Mutating a nanobody against an Arm DNA-binding domain protein

The target was an Arm DNA-binding domain-containing protein from Pasteurellaceae, possibly just one domain of it. Its site lay across beta strands and adjoining loops, combining aromatic and aliphatic side chains with a cluster of arginines and lysines.

Target sequence: MGTKIIQPLTNTQVEKAKYITGNKAELNDGGGLFLQLYPSGSKIWRFRYNHPVKQKRTKLTIGNYPDFSIAQARAKREEFKALLAQYIDP

Starting nanobody: QVKLEESGGGSVQTGGSLRLTCAASGRGFSDYDMGWFRQAPGKEREFVSGITSDGIPLGYADSVKGRFTISRDNAKNTVDLQMNSLKPEDTAIYYCAAENYDGYIGIPESVAYWGQGTQVTVSS

A model of the two together, with the target as the first chain:
Amino acid sequence: MGTKIIQPLTNTQVEKAKYITGNKAELNDGGGLFLQLYPSGSKIWRFRYNHPVKQKRTKLTIGNYPDFSIAQARAKREEFKALLAQYIDP
Amino acid sequence: QVKLEESGGGSVQTGGSLRLTCAASGRGFSDYDMGWFRQAPGKEREFVSGITSDGIPLGYADSVKGRFTISRDNAKNTVDLQMNSLKPEDTAIYYCAAENYDGYIGIPESVAYWGQGTQVTVSS
Repeated sequence: MGTKIIQPLTNTQVEKAKYITGNKAELNDGGGLFLQLYPSGSKIWRFRYNHPVKQKRTKLTIGNYPDFSIAQARAKREEFKALLAQYIDP
Repeated sequence: QVKLEESGGGSVQTGGSLRLTCAASGRGFSDYDMGWFRQAPGKEREFVSGITSDGIPLGYADSVKGRFTISRDNAKNTVDLQMNSLKPEDTAIYYCAAENYDGYIGIPESVAYWGQGTQVTVSS
């Protein structure tokens, strides 16, 4: 059984991350959490998941880094996963 | 499937203001991240600003920070770009852009839907 394991991000990786033209514009923390990088320089924590009713993939926004630290973003991820376990759209 | 139509372009003197509106028709506007790009003559289409489906701004190009403000109204299916303190360098065709769940509204290649564009001309 093959499973891709995503290495959790470090604080340094998040702090130093910058958008570079032509490069992947997101950093994955696993469990649906990722930091999206924009040409503006904005770093946005987002959560990717399957919608519990619409049967399609979707994503939502947690907030800007550094307003939301990696620890705060991870706490939001766990909150959303708990809601999804109850078939509630976060 | 969404269709996008820009309005509000035109000619203005340096220091003036314009408000661009992108009206969306079709299904699912509230699911889409939206953005504004612009293309000056002889240049590539560049990201100006974006806004998430739930209204969080995705920042602004350095050249427009502090002068432009993006907003959206999901009840009216519109995205606006308020452009203040306009400069000749802002002269371009401005395009509304849309992307939804797997996309990325930061580069042209990741945009799912484009408007036809509206011309903004800023004279000295």

All structures and binding outcomes here were predicted computationally, and none was measured. Numbering runs sequentially along each chain, without an antibody scheme.

At the start, the binder's CDR2 laid Leu58 against target Tyr38 and Ile44, with binder Thr52 and Ile56 resting on target Thr61. In CDR3, Tyr104 sat against the target strand from Gln36 to Tyr38, while the backbone of Tyr101 and Gly103 hydrogen-bonded to target Lys59. Asp33 in CDR1 formed a salt bridge with target Arg46.

The first step mutated glycine 103 to serine and tyrosine 104 to glutamine in CDR3, giving a large predicted loss. The variant could not be placed confidently on the target. Tyr104 had contacted target Tyr19, Ala25, Gln36, Leu37 and Tyr38 and hydrogen-bonded to the Leu37 backbone. Glutamine probably could not replace that ring, though serine may also have disturbed the backbone bond to target Lys59.

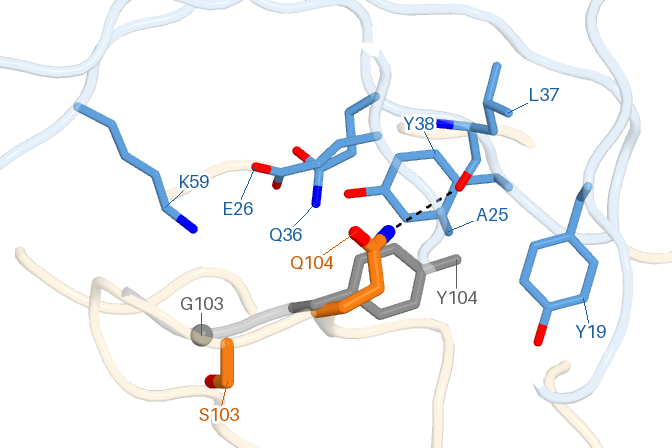
Glycine 103 to serine and tyrosine 104 to glutamine, with old side chains gray, new ones orange, and target residues including Gln36, Tyr38 and Lys59 blue. Here and below, any dashes link polar atoms that lie close in one sampled model; the text goes by what most predictions agree on, which may be fewer bonds.

Changing threonine 52 to tyrosine in CDR2 also brought a large predicted loss against the starting design. Threonine had fitted against target Thr61, and the variant had no reliable pose. The ring may have been too bulky for that space.

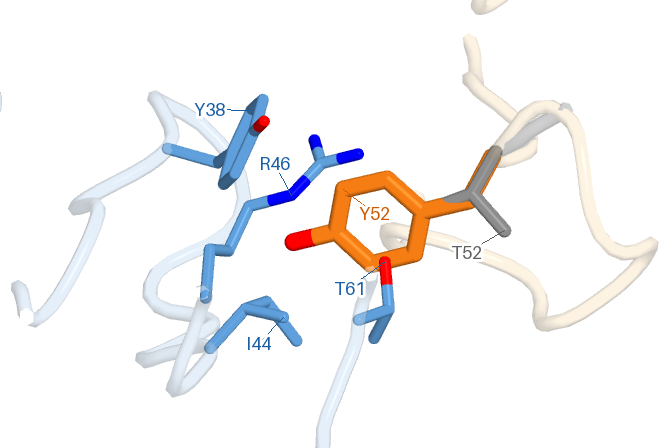
Threonine 52 to tyrosine, overlaid on the earlier pose, with target Tyr38, Ile44, Arg46 and Thr61.

Next came isoleucine 107 to methionine in CDR3, and the predicted loss was again large. Isoleucine had only grazed target Tyr19, so its contacts did not explain why the binder's placement became uncertain.

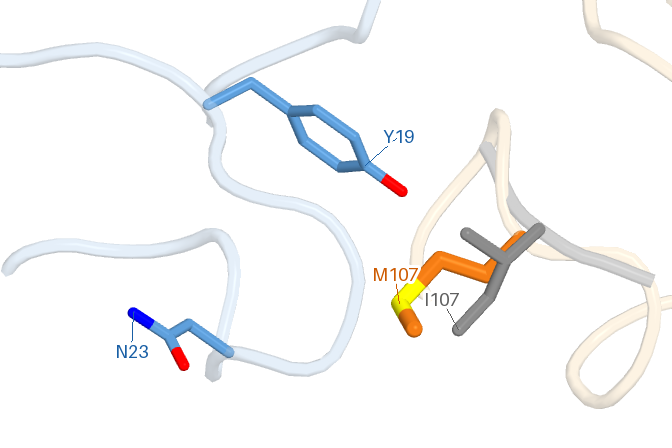
Isoleucine 107 to methionine, near target Tyr19 and Asn23.

Aspartate 54 to serine in CDR2, with glycine 103 to arginine in CDR3, produced a steep predicted loss. Asp54 had scarcely reached target Thr61, whereas the Gly103 backbone had bonded to target Lys59. No dependable complex emerged, perhaps because removing an acid and adding an arginine suited this basic surface poorly.

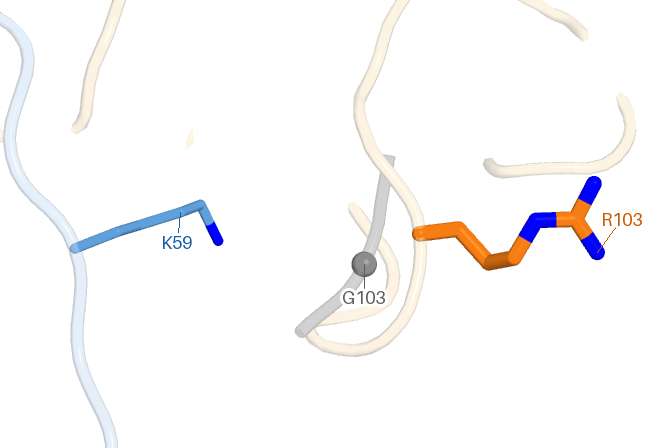
Glycine 103 to arginine, beside target Lys59.

The fifth step paired leucine 58 to isoleucine in CDR2 with glycine 106 to asparagine in CDR3, for a large predicted loss. Leu58 had combined its hydrophobic contacts with backbone hydrogen bonds to target Ser40 and Ser42, while Gly106 had brushed target Tyr38 and Pro39. Different branching or added bulk could have spoiled the fit, but there was no trustworthy pose to inspect.

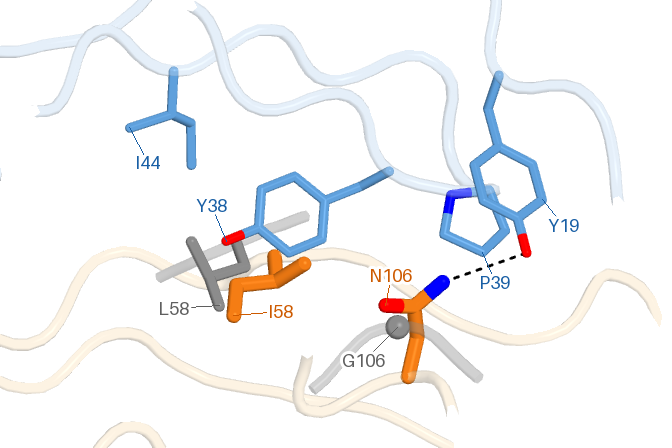
Leucine 58 to isoleucine and glycine 106 to asparagine, with target Tyr38, Pro39 and Ile44.

Mutating glycine 106 to threonine and isoleucine 107 to glycine led to a heavy predicted loss. The original residues had only skimmed target Tyr38, Pro39 and Tyr19, yet the variant found no convincing placement. This stretch may have mattered mainly for the shape of CDR3.

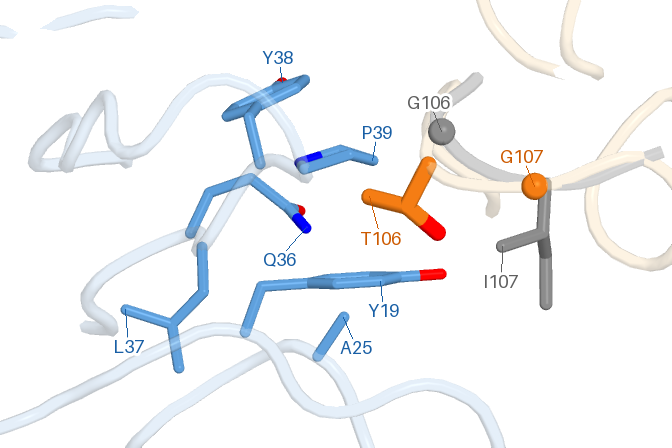
Glycine 106 to threonine and isoleucine 107 to glycine, with target Tyr19, Tyr38 and Pro39.

Glutamate 109 to serine, further along CDR3, gave a predicted gain and became the best design so far. Neither side chain made a lasting contact with the target, so the contacts offered no explanation. Ser109 was carried forward.

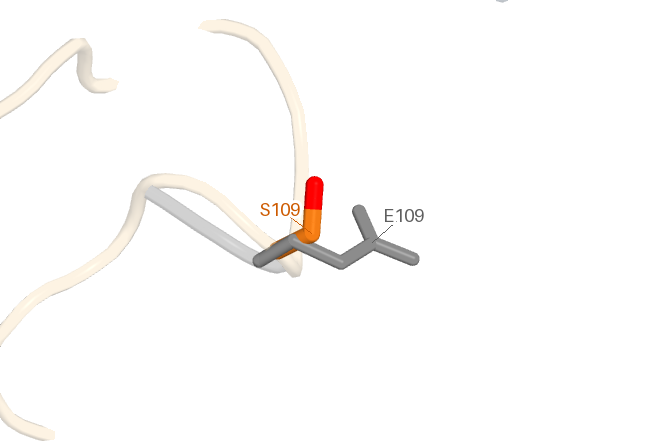
Glutamate 109 to serine, with no target residue near enough to draw.

On that background, aspartate 33 to histidine in CDR1 and leucine 58 to asparagine in CDR2 caused a large predicted loss. The mutations removed the charge that paired with target Arg46 and made the side chain facing target Tyr38 and Ile44 polar. Either could have been why the pose became unreliable.

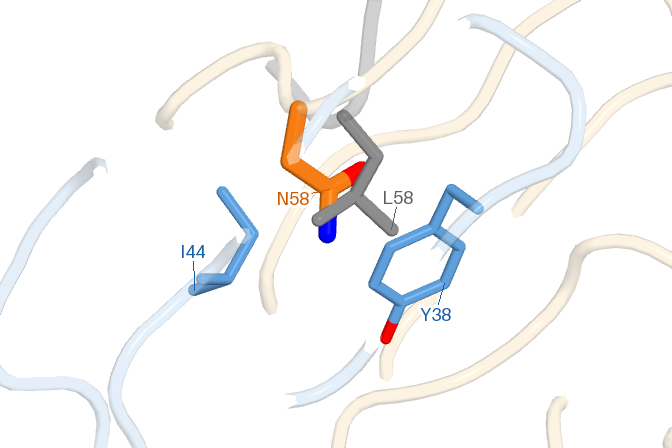
Leucine 58 to asparagine, overlaid on the earlier pose, with target Tyr38 and Ile44.

The ninth step changed tyrosine 101 to threonine and isoleucine 105 to leucine in CDR3, yielding a predicted gain, and both were kept. In the preceding best design, Tyr101 had leaned on target Thr58 and Lys59. Threonine retained the Thr58 contact and hydrogen-bonded through its backbone to Lys59, including to that residue's main chain. Leu105 touched target Tyr38 more lightly than isoleucine had, while framework Phe47 gained contact with it and binder Ile56 eased off target Thr61. Threonine favors an extended backbone and may have helped the loop pair with the target strand, but neither mutation was tried alone.

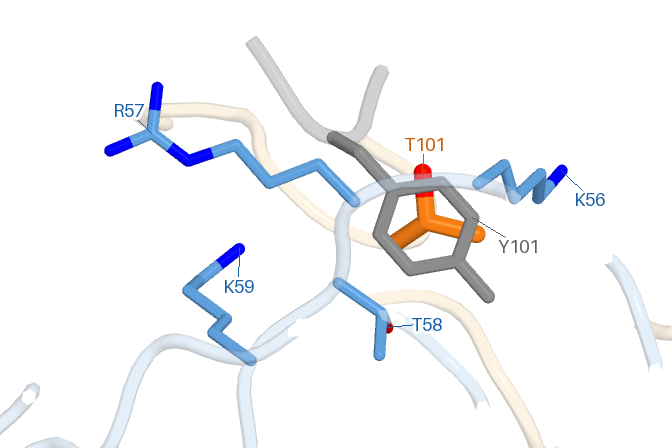
Tyrosine 101 to threonine, alongside target Lys56, Arg57, Thr58 and Lys59.

With aspartate 33 to serine and leucine 58 to phenylalanine, there was a large predicted loss relative to the new best design. The binder's position was left unresolved. Serine could not form the salt bridge to target Arg46, and phenylalanine, although hydrophobic, may have been too big beside target Tyr38 and Ile44.

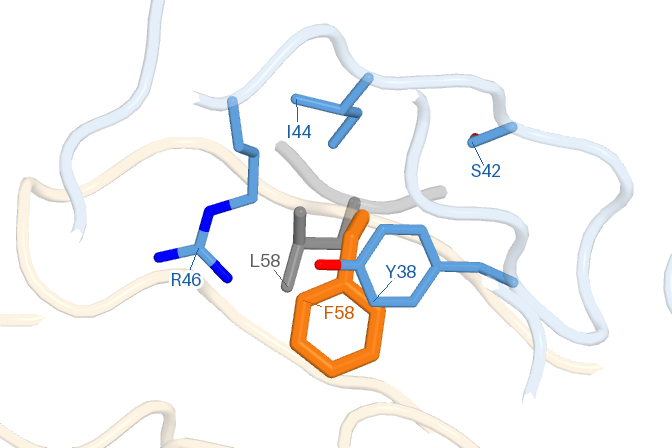
Leucine 58 to phenylalanine, with target Tyr38, Ser42, Ile44 and Arg46.

Glycine 106 to serine and isoleucine 107 to valine together gave a severe predicted loss. Even these modest changes, at positions lightly touching target Tyr19, Tyr38 and Pro39, left no credible complex. That again suggested a role in loop conformation.

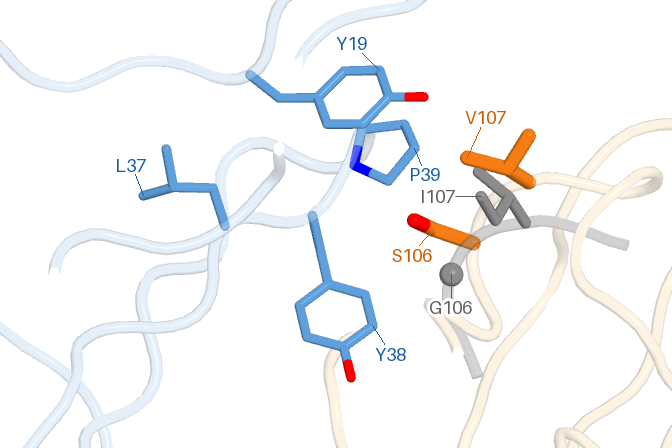
Glycine 106 to serine and isoleucine 107 to valine, with target Tyr19, Leu37, Tyr38 and Pro39.

The twelfth step, asparagine 100 to tyrosine and threonine 101 to glutamate in CDR3, resulted in a predicted loss. Position 100 stayed in marginal contact with target Lys59. Glu101 formed a salt bridge with target Lys56 and kept a backbone bond to Lys59, but gave up the main-chain pairing and the Thr58 contact. Binder Ile56 settled back onto target Thr61. The new charge pair, possibly weakened by exposure to water, apparently did not offset the other effects of the two mutations.

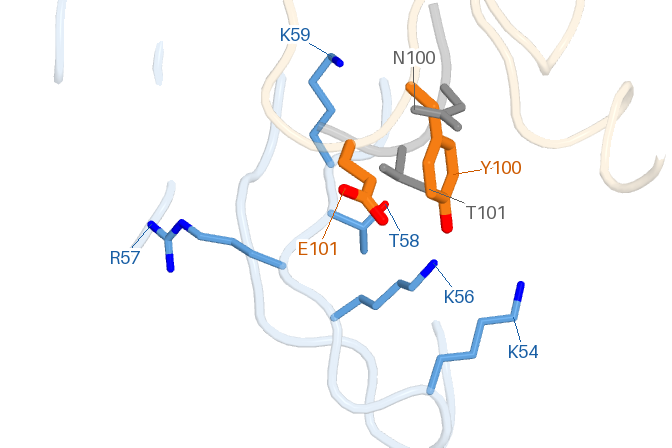
Asparagine 100 to tyrosine and threonine 101 to glutamate, with target Lys56, Thr58 and Lys59.

Leucine 58 to isoleucine combined with tyrosine 104 to phenylalanine brought a large predicted loss. Here the complex could be examined, and Ile58 kept leucine's contacts. Phe104 still lay against target Ala25, Gln36 and Tyr38, and now also Tyr19 and Leu37, but the hydrogen bond to the Leu37 backbone was gone. Binder Phe47 left target Tyr38, and binder Ile56 regained target Thr61. The missing hydroxyl was the likeliest cause, although isoleucine could have contributed.

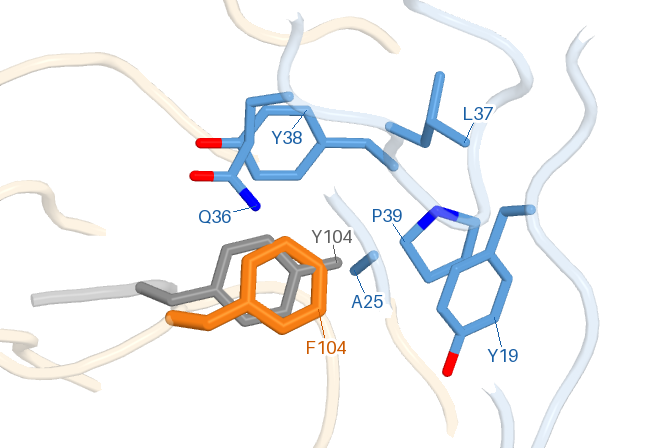
Tyrosine 104 to phenylalanine, among target Tyr19, Ala25, Gln36, Leu37 and Tyr38.

When aspartate 31 to asparagine in CDR1 accompanied tyrosine 104 to glutamate, the predicted loss was large. Asp31 had only just reached target Lys54, so suspicion for the uncertain pose fell mainly on position 104, where a charge replaced a ring in largely nonpolar surroundings.

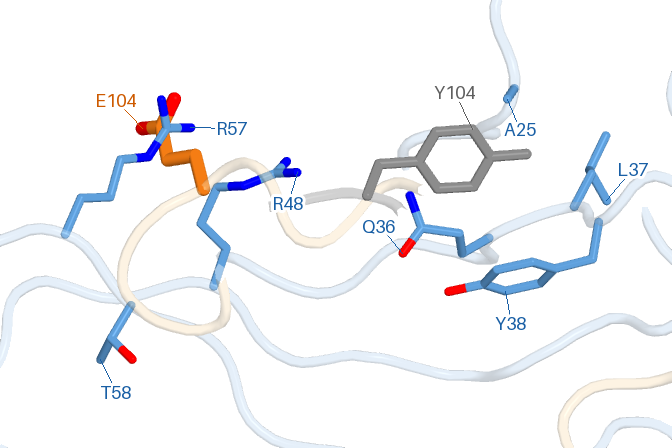
Tyrosine 104 to glutamate, overlaid on the earlier pose, with target Ala25, Gln36, Leu37 and Tyr38.

Threonine 101 to tyrosine, with tyrosine 104 to isoleucine, likewise gave a large predicted loss. No secure placement remained. The reversion may have weakened the pairing with target Lys59, but Tyr101 had supported a pose earlier. Isoleucine, lacking both the ring and the hydroxyl that had engaged the target around Leu37, was probably more damaging.

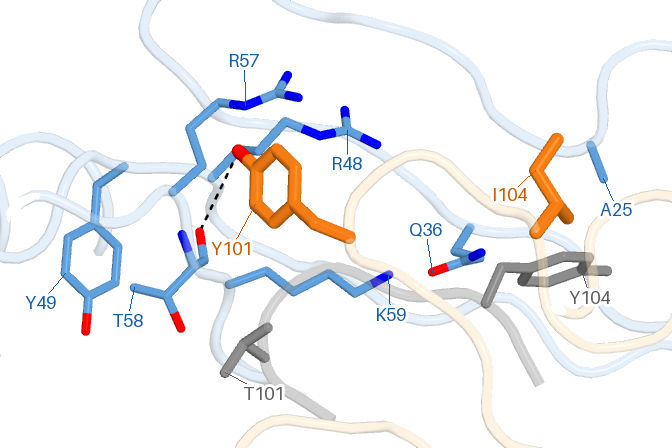
Threonine 101 to tyrosine and tyrosine 104 to isoleucine, with target Ala25, Gln36, Thr58 and Lys59.

Isoleucine 56 to leucine in CDR2 and glutamate 99 to proline in CDR3 delivered a predicted gain, and both were retained. Isoleucine had been only loosely touching target Thr61, Gly63 and Asn64, whereas leucine nestled against Ile44, Gly63 and Asn64. Position 99 made no persistent target contact before or after. Leucine's shape may have fitted better, and proline may have stiffened the base of CDR3, but their effects could not be separated.

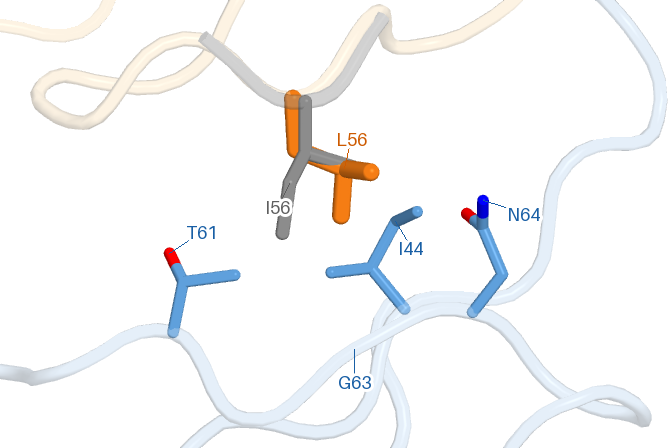
Isoleucine 56 to leucine, with target Ile44, Thr61, Gly63 and Asn64.

That design was the best overall, carrying Leu56, Pro99, Thr101, Leu105 and Ser109. It represented a large predicted gain over the start, with an interface modelled at moderate confidence.

Final nanobody: QVKLEESGGGSVQTGGSLRLTCAASGRGFSDYDMGWFRQAPGKEREFVSGITSDGLPLGYADSVKGRFTISRDNAKNTVDLQMNSLKPEDTAIYYCAAPNTDGYLGIPSSVAYWGQGTQVTVSS

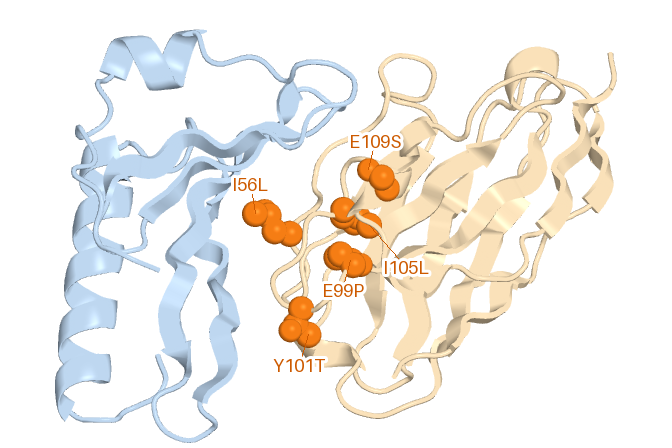
The whole final complex, with the target pale blue, the binder pale orange, and side chains that differ from the start as orange spheres.

The predictions favored tyrosine at binder position 104, apparently for both its ring against target Gln36, Leu37 and Tyr38 and its hydrogen bond to the Leu37 backbone. In CDR2 they favored leucines at 56 and 58 around target Ile44, and threonine over a bulky ring at 52. The target's basic patch was met by acids, with binder Asp33 pairing with Arg46 and Lys59 and binder Asp102 with Arg48. The compact binder residues Thr101 and Gly103 offered backbone hydrogen bonds to target Lys59. From the framework, Phe47 rested on target Pro39 and Lys65 bonded to the backbone of target Ser40.

They disfavored every variant that replaced binder Asp33, Leu58, Gly103, Tyr104 or Gly106, although these were only ever changed alongside another residue. Ile107 also appeared best left alone despite its faint contact. The predicted gains came from leaving that core intact and adjusting the residues around it.